# A minibinder against a PadR-family regulator

The target is a transcription regulator from Lactobacillales that contains a PadR N-terminal domain. Its site is built around a helix, with the start of a second helix and an arginine-bearing loop and strand alongside. Both the structures and the changes in binding described here came from computation, and none was measured.

Target sequence: MTRNSHLPLTETTTYVLLALTQPLHGYGAIQRIAELSNGAVKVAAGTMYGAIENLLKLEWIHEVPSADKRRRVYELTAKGRDILQQEVQRLRQLGNLATQVGY

Starting binder, 66 residues: DPEEEAAFERLARAVGSLSEEEQERYYLAFFFGVEDPDDLSPEERRDFRRFMRRFRRFLRRRRARQ

In silico complex, binder last:
Amino acid sequence: MTRNSHLPLTETTTYVLLALTQPLHGYGAIQRIAELSNGAVKVAAGTMYGAIENLLKLEWIHEVPSADKRRRVYELTAKGRDILQQEVQRLRQLGNLATQVGY
Amino acid sequence: DPEEEAAFERLARAVGSLSEEEQERYYLAFFFGVEDPDDLSPEERRDFRRFMRRFRRFLRRRRARQ
């Protein structure tokens, strides 16, 4: 059994990683998460700030270089894509089990 | 809100000793990707102002504990 010590991710972290599969600034990521979840997941600005800072420290996201000096946007790194893929696989396996037992 | 308090503590460590103008500029660039609040939509500006008010209140409480 392979265990990434970072798994399971919180719901917030998972949604933040999903949003940052495309380059976005932090507020844009909040809007994207609301879109992706049909309004079910709403991340407060302070929570998003902390999430981005943590993901930068983990090197799961990075700031995208931009000719526009006024814009700071973030996107997944290769590490971030890998961890997101592992979490999605974990969730799919759980979903498959739930279906098998009648949910 | 424990998650917001933790985020405010991290922000305070990064910019808490800077002027209010510098704190606002940092947050605008980091979170909204703009230099000037005038570049924000009305909804974004409202959320920005609310966040900065809550952060300043947090900073005042933090100083009072020391």
């Amino acid at each position: 059994m392979t265990r990434n010590s970072h798994l399971p991710l919180t719901e917030t972290t998972t949604y933040v990683l999903l949003a940052l599969t495309q380059p976005l600034h932090g507020y844009g990521a909040i809007q994207r998460i609301a879109e992706l979840s049909n309004g079910a997941v709403k991340v407060a600005a302070g929570t998003m700030y902390g999430a981005i800072e943590n993901l930068l420290k983990l090197e799961w996201i990075h700031e995208v270089p931009s000719a526009d000096k006024r814009r700071r946007v973030y996107e997944l790194t290769a590490k971030g894509r890998d961890i997101l893929q592992q979490e999605v696989q974990r969730l799919r396996q759980l979903g498959n089990l739930a279906t098998q037992v009648g949910y | 809100d424990p998650e917001e308090e933790a985020a405010f503590e991290r922000l305070a460590r990064a910019v808490g000793s800077l002027s209010e103008e510098e704190q606002e500029r940092y947050y605008l660039a980091f979170f909204f990707g703009v230099e000037d609040p005038d570049d924000l939509s009305p909804e974004e500006r409202r959320d920005f102002r609310r966040f900065m008010r809550r952060f300043r209140r947090f900073l005042r409480r933090r100083r009072a504990r020391q």

At the start, binder helix 1 lay along the target helix carrying Gly46, Tyr49 and Glu53. Helix 2 reached from the target's Tyr49 to its Tyr27 and Tyr74, and helix 3 met the target's Tyr27, Ala45 and Gly46. Each design changed the binder and was compared with the baseline, the best design up to that point.

## Helix 2 and the contacts beside it

The first design, Phe30Met, improved the modelled interface. Methionine kept the contacts with the target's Tyr49 and Leu56 and the backbone hydrogen bond to its Tyr74, while trading target Ile52 for Glu53. Binder Glu44 also gained a salt bridge to target Arg71. A flexible chain may have settled here more easily than a rigid ring. Met30 entered the baseline.

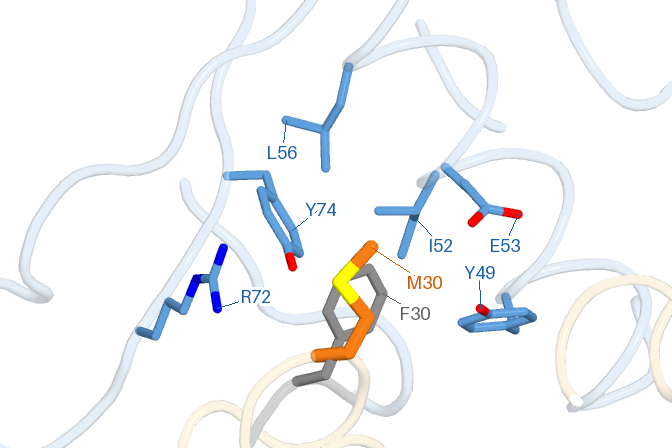
Phe30Met beside target Tyr49, Ile52, Glu53, Leu56 and Tyr74, with the old side chain gray, the new one orange and the target's residues blue. In every panel, a dashed line is a polar contact in that particular model; the description keeps to bonds found in a majority of the models.

With Tyr27Ile + Leu40Tyr, the modelled interface deteriorated sharply, and the binder could not be placed reliably. Binder Tyr27 had only grazed target Ala45, and loop residue Leu40 had only grazed target Arg71. Such light contacts do not explain the loss, and neither change was tested alone.

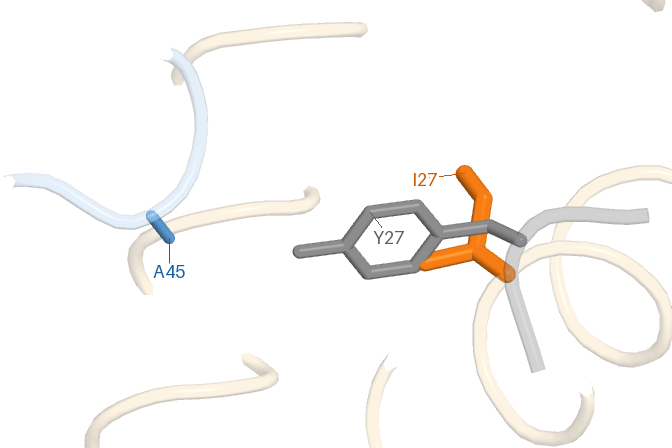
Tyr27Ile near target Ala45.

Glu44Asp made the modelled interaction much weaker, leaving no dependable binding position. From helix 3, the glutamate had rested against target Tyr27 and formed a salt bridge with target Arg71. Aspartate has the same charge but is one methylene shorter, so reach probably mattered.

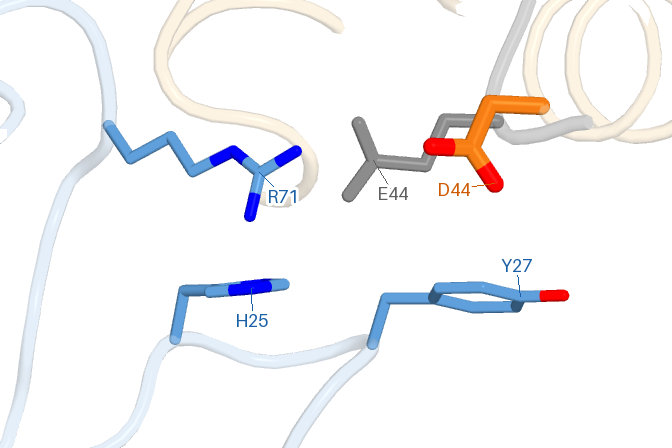
Glu44Asp with target His25, Tyr27 and Arg71.

The modelled interaction got weaker with Phe31Tyr. The new ring kept the same contacts with target Gly26, Tyr27, Ile30, Ala45 and Met48, and the backbone hydrogen bonds held, although binder Met30 lost touch with target Glu53. The added hydroxyl gained no hydrogen bond and may have been poorly accommodated in this largely nonpolar pocket.

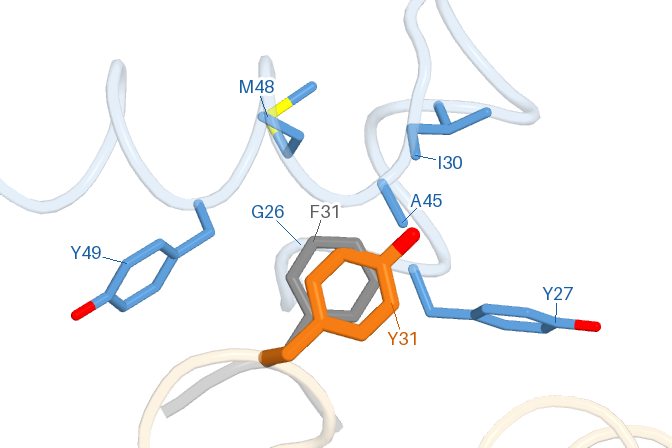
Phe31Tyr among target Gly26, Tyr27, Ile30, Ala45, Met48 and Tyr49.

## The helices facing target Ala45 to Tyr49

Under Glu3Asp + Phe51Glu, the modelled interface deteriorated. The shorter acid at binder position 3 lost the hydrogen bond to target Thr47. Glu51 still met target Ala45, but put a charge where a ring had covered nonpolar surface. Binder Phe32 also lost its backbone hydrogen bond to target Arg71. Either change could have been responsible.

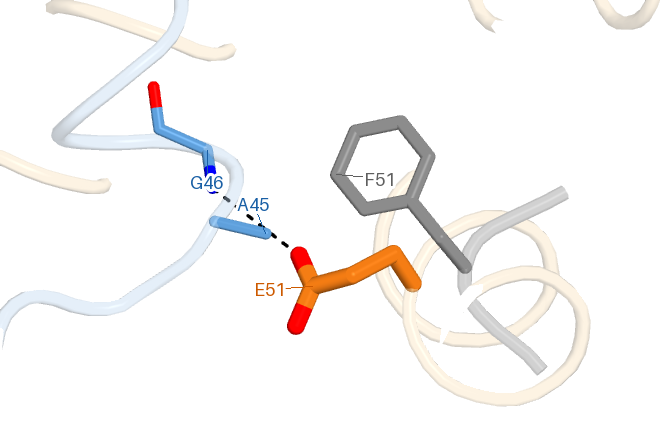
Phe51Glu next to target Ala45 and Gly46.

Leu11Glu + Asp47His left the modelled interaction far weaker, with no trustworthy placement. Binder Leu11 had leaned on target Tyr49, and binder Asp47 had contacted and hydrogen-bonded to target Tyr27. A charge against the first ring or a disrupted bond to the second could each be costly, but their effects were not separated.

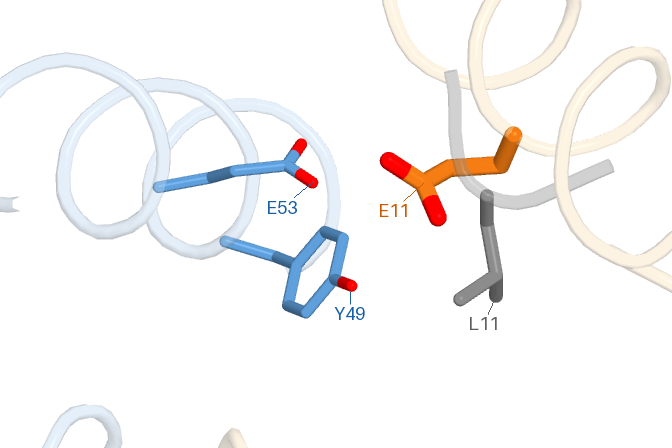
Leu11Glu near target Tyr49 and Glu53.

The modelled interface improved with Tyr27Leu + Phe31Val. Binder Leu27 and Val31 both lay against target Tyr49. Valine gave up the ring's contacts with target Ile30, Ala45 and Met48, yet kept the backbone hydrogen bonds to target Gly26 and Tyr27. In helix 1, Glu3 gained a hydrogen bond to target Thr12 and Glu4 one to the backbone of target Gly46, while Ala7 eased away from that glycine. The smaller side chains may have let the binder reseat itself. Both changes were carried forward, with the credit undivided.

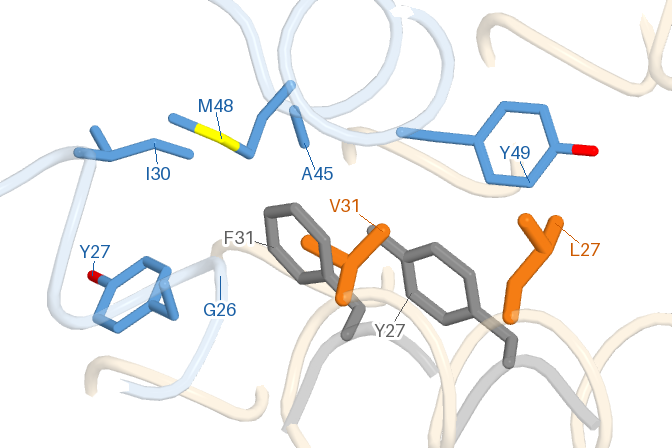
Phe31Val and Tyr27Leu with target Gly26, Tyr27, Ile30, Ala45, Met48 and Tyr49.

## Around the target's Glu53, Tyr49 and Tyr27

Arg10Lys left the modelled interaction essentially unchanged. The arginine in helix 1 had formed a salt bridge with target Glu53 and a hydrogen bond to the backbone of target Gly50. Lysine instead hydrogen-bonded to target Asn54, which perhaps compensated. The baseline kept arginine.

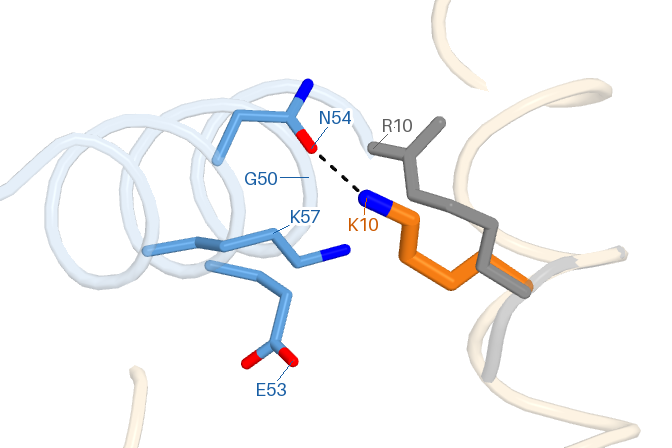
Arg10Lys beside target Gly50, Glu53, Asn54 and Lys57.

Tyr26Phe, in helix 2, weakened the modelled interaction. The ring stayed against target Tyr49, but without a hydroxyl it could no longer hydrogen-bond to that residue. Binder Leu27 lost its contact with the same tyrosine. The hydroxyl probably helped hold this part of the helix in position.

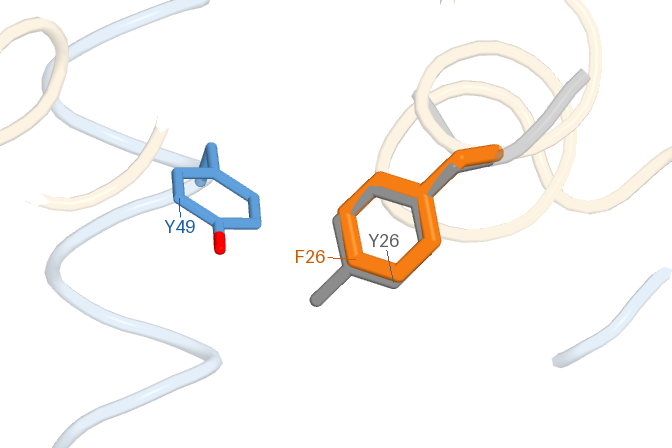
Tyr26Phe against target Tyr49.

With Phe32His, the modelled interface deteriorated severely and the binder's position became uncertain. The phenylalanine had lain against target Tyr27 while its backbone hydrogen-bonded to target Arg71. Histidine is also aromatic, but it is smaller and more polar, so this spot seems to need a hydrophobic ring.

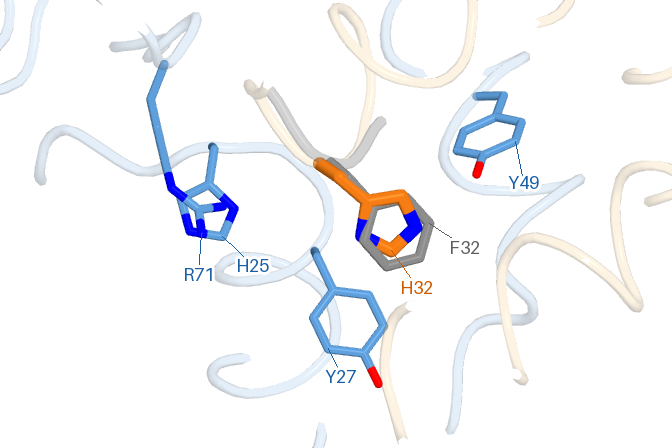
Phe32His with target His25, Tyr27, Tyr49 and Arg71.

## Helix 1 and the approach to target Arg72

Ala7Gly + Ala29Asp made the modelled interaction much weaker. Like the alanine before it, binder Gly7 only brushed target Gly46, Tyr49 and Gly50. Asp29, in helix 2, gained a salt bridge to target Arg72, and binder Met30 and Gly33 made new contacts nearby. Meanwhile, binder Glu4 lost its hydrogen bond to target Gly46, and Leu27 left target Tyr49. The gains on one side may have strained the fit on the other.

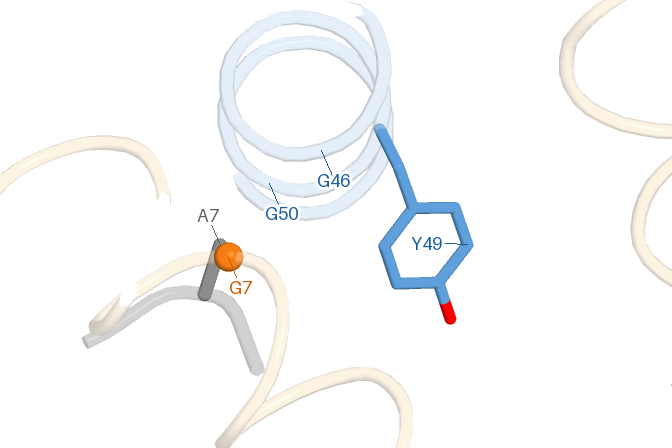
Ala7Gly facing target Gly46, Tyr49 and Gly50.

The modelled interface held about steady with Asp1Phe + Leu11Met. Binder Met11 took over leucine's contact with target Tyr49, consistent with either nonpolar chain serving there. The terminal Asp1 had scarcely reached target Thr47, and phenylalanine found no lasting partner. Binder Glu4 and Phe8 lost their contacts with target Gly46, at no evident net cost. Neither change was kept.

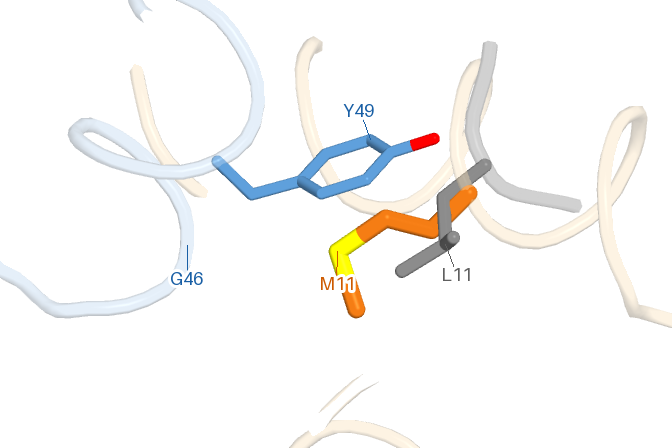
Leu11Met near target Gly46 and Tyr49.

Ala29Asp on its own weakened the modelled interaction. The alanine had just skimmed target Arg72 and Tyr74, whereas aspartate pressed against Arg72 and formed a salt bridge with it. The contacts do not account for the loss. One possibility is that stripping water from the charged groups cost more than their pairing returned.

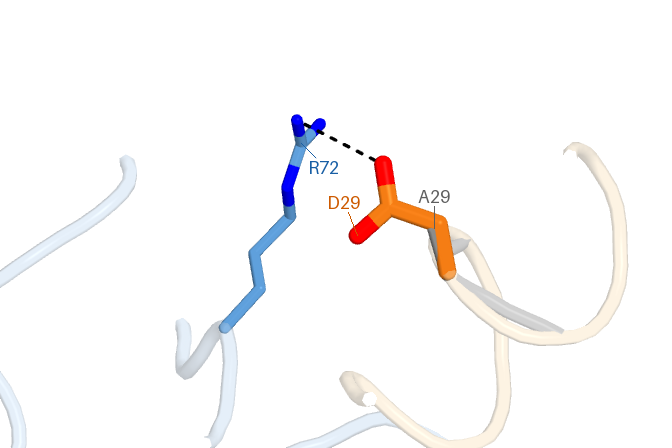
Ala29Asp beside target Arg72.

Ala7Gly on its own improved the modelled interface. Its own contacts stayed faint, but binder Glu4 now met target Ala44, and Arg10 rested against target Gly50 instead of hydrogen-bonding to its backbone. Binder Leu27 lost contact with target Tyr49. Removing the methyl group may have let helix 1 sit closer to the target's glycines. Gly7 joined the baseline, and its large loss when paired with Asp29 showed that the two effects did not simply add.

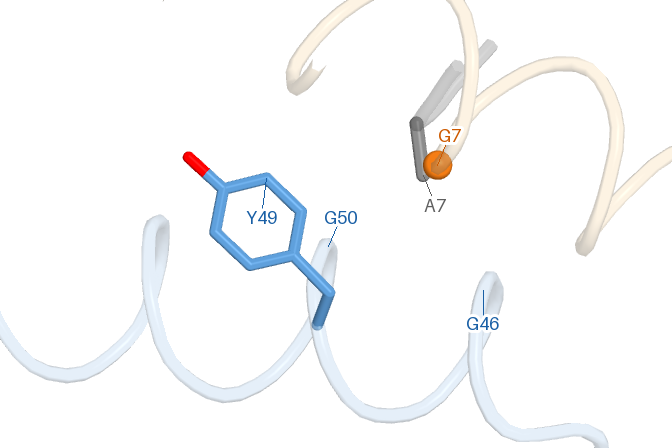
Ala7Gly opposite target Gly46, Tyr49 and Gly50.

## Along the target helix and the neighbouring strand

Glu4Gly + Arg10Phe weakened the modelled interaction greatly, and no reliable complex emerged. Binder Glu4 had touched target Ala44 and Gly46 and hydrogen-bonded to Gly46 and Thr47. Arg10 had lain along target Gly50, Glu53 and Asn54, forming a salt bridge with Glu53. The design removed both polar side chains from helix 1 at once, so their shares of the loss are unknown.

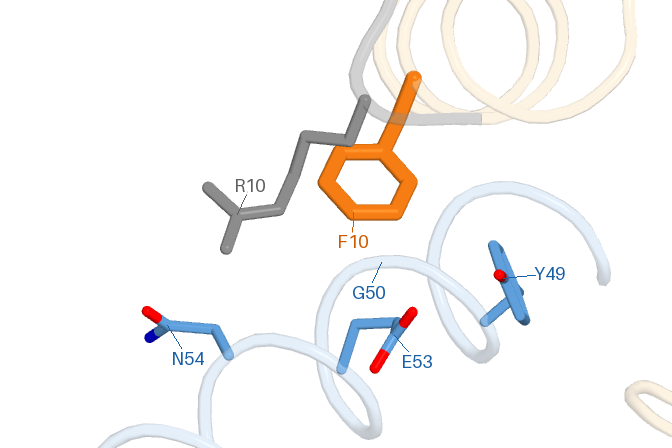
Arg10Phe with target Tyr49, Gly50, Glu53 and Asn54.

The modelled interface deteriorated heavily with Ala29Asp + Met30Phe, which also could not be placed with confidence. Binder Met30 had contacted target Tyr49 and bonded through its backbone to target Tyr74, next to the lightly engaged Ala29. Both incoming residues had fared worse in earlier single comparisons, so both plausibly contributed.

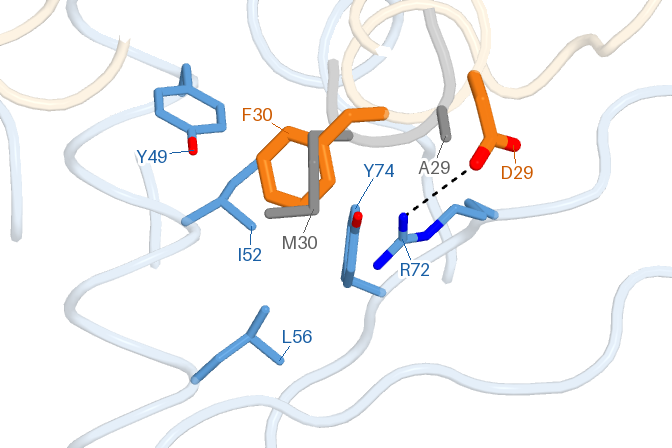
Met30Phe and Ala29Asp among target Tyr49, Ile52, Leu56, Arg72 and Tyr74.

For Ala29Ile + Phe51Tyr, the modelled interaction got far weaker. Binder Ile29 lay against target Arg72, and Tyr51 kept the contact with target Ala45 while hydrogen-bonding to the backbone of target Gly46. Binder Glu3, however, exchanged its contacts with target Thr12 and Thr47 for a bond to the backbone of target Ala44, which Glu4 no longer touched. Extra bulk at either position may have displaced helix 1, outweighing new contacts that included binder Met30 with target Ile52.

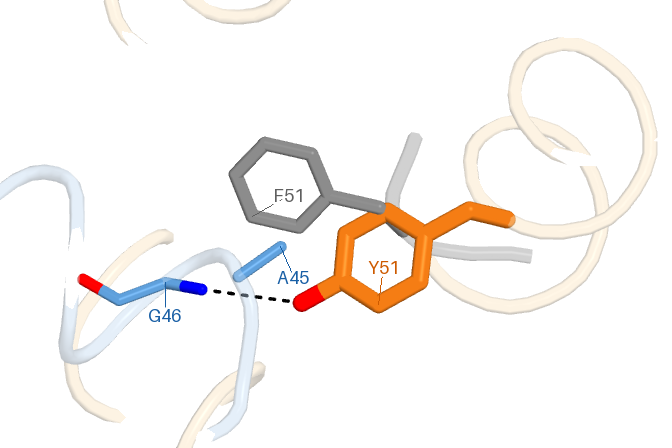
Phe51Tyr beside target Ala45 and Gly46.

Gly7Glu + Ala29Asp caused a large deterioration in the modelled interface, leaving the binding position unresolved. Binder Gly7 had faced target Gly46, Tyr49 and Gly50, where a long, charged side chain would probably be crowded. Because Asp29 had already been unfavourable alone, the loss cannot be assigned to glutamate.

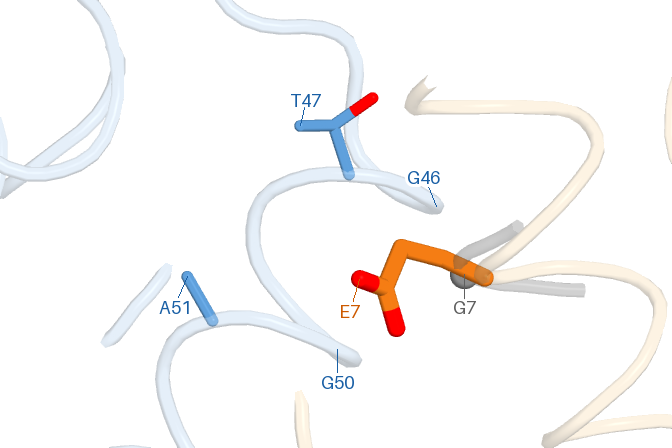
Gly7Glu facing target Gly46, Thr47, Gly50 and Ala51.

Arg10Lys + Leu27Tyr made the modelled interaction stronger. Binder Lys10 stayed against target Glu53, without arginine's salt bridge or its contacts with target Gly50 and Asn54. The restored binder Tyr27 lightly touched target Ala45 and Tyr49, where leucine had no longer made steady contact, and Val31 gained contact with target Gly26. These shifts explain little. Lysine alone had been neutral, but on an earlier baseline, so neither change can take the credit. Both were kept.

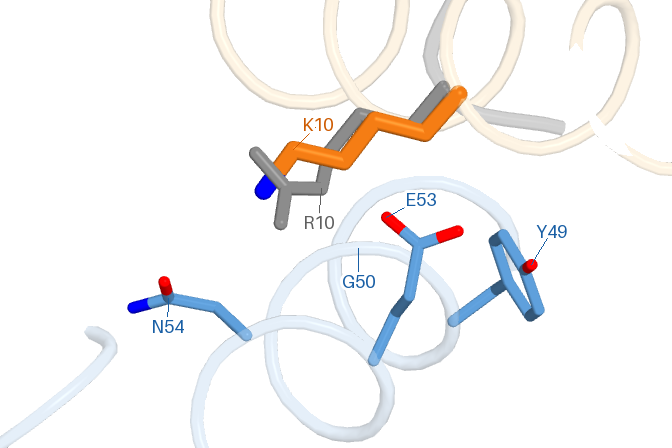
Arg10Lys with target Tyr49, Gly50, Glu53 and Asn54.

## The resulting complex

That last design was the best overall. It differed from the start by Ala7Gly + Arg10Lys + Phe30Met + Phe31Val. Its modelled interaction was far stronger than the starting binder's, and its interface was predicted with confidence.

Final sequence: DPEEEAGFEKLARAVGSLSEEEQERYYLAMVFGVEDPDDLSPEERRDFRRFMRRFRRFLRRRRARQ

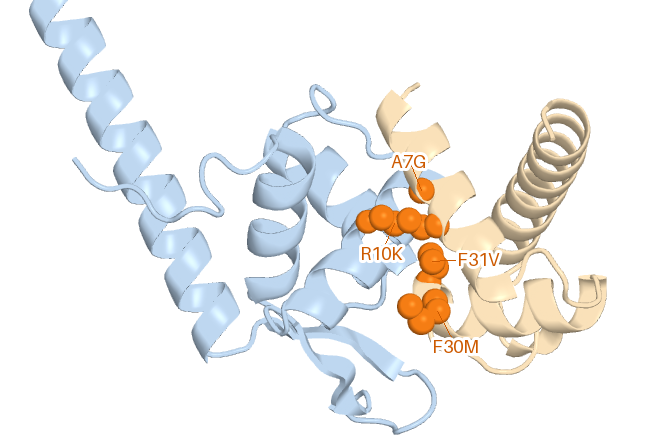
The whole final complex, with the target pale blue, the binder pale orange and the side chains that differ from the start shown as orange spheres.

## What this target wants from a binder

The predictions favored a binder that held two target tyrosines. Target Tyr49 was best served by nonpolar side chains at binder positions 11, 30 and 31, with methionine preferred to phenylalanine at 30, and by the ring and hydroxyl of binder Tyr26. Target Tyr27 was met by binder Phe32, the hydrogen-bonding Asp47 and Glu44, which was long enough to reach target Arg71 too. Backbone hydrogen bonds from binder positions 30 to 33 tied this region to target Gly26, Tyr27, Arg71, Arg72 and Tyr74, and binder Asp39 paired with target Arg70.

Along the target helix, the predictions favored glycine at binder position 7. The best designs also kept glutamates at 3 and 4, lysine or arginine at 10 near target Glu53, and phenylalanine at 51 over target Ala45 and Gly46, although the evidence for these came largely from paired changes.

The predictions argued against shortening binder Glu44, removing the hydroxyl of Tyr26, or putting a more polar ring at 31 or 32. They also favored leaving binder position 29 as alanine: every design that enlarged it had a weaker modelled interaction, even when it gained a salt bridge.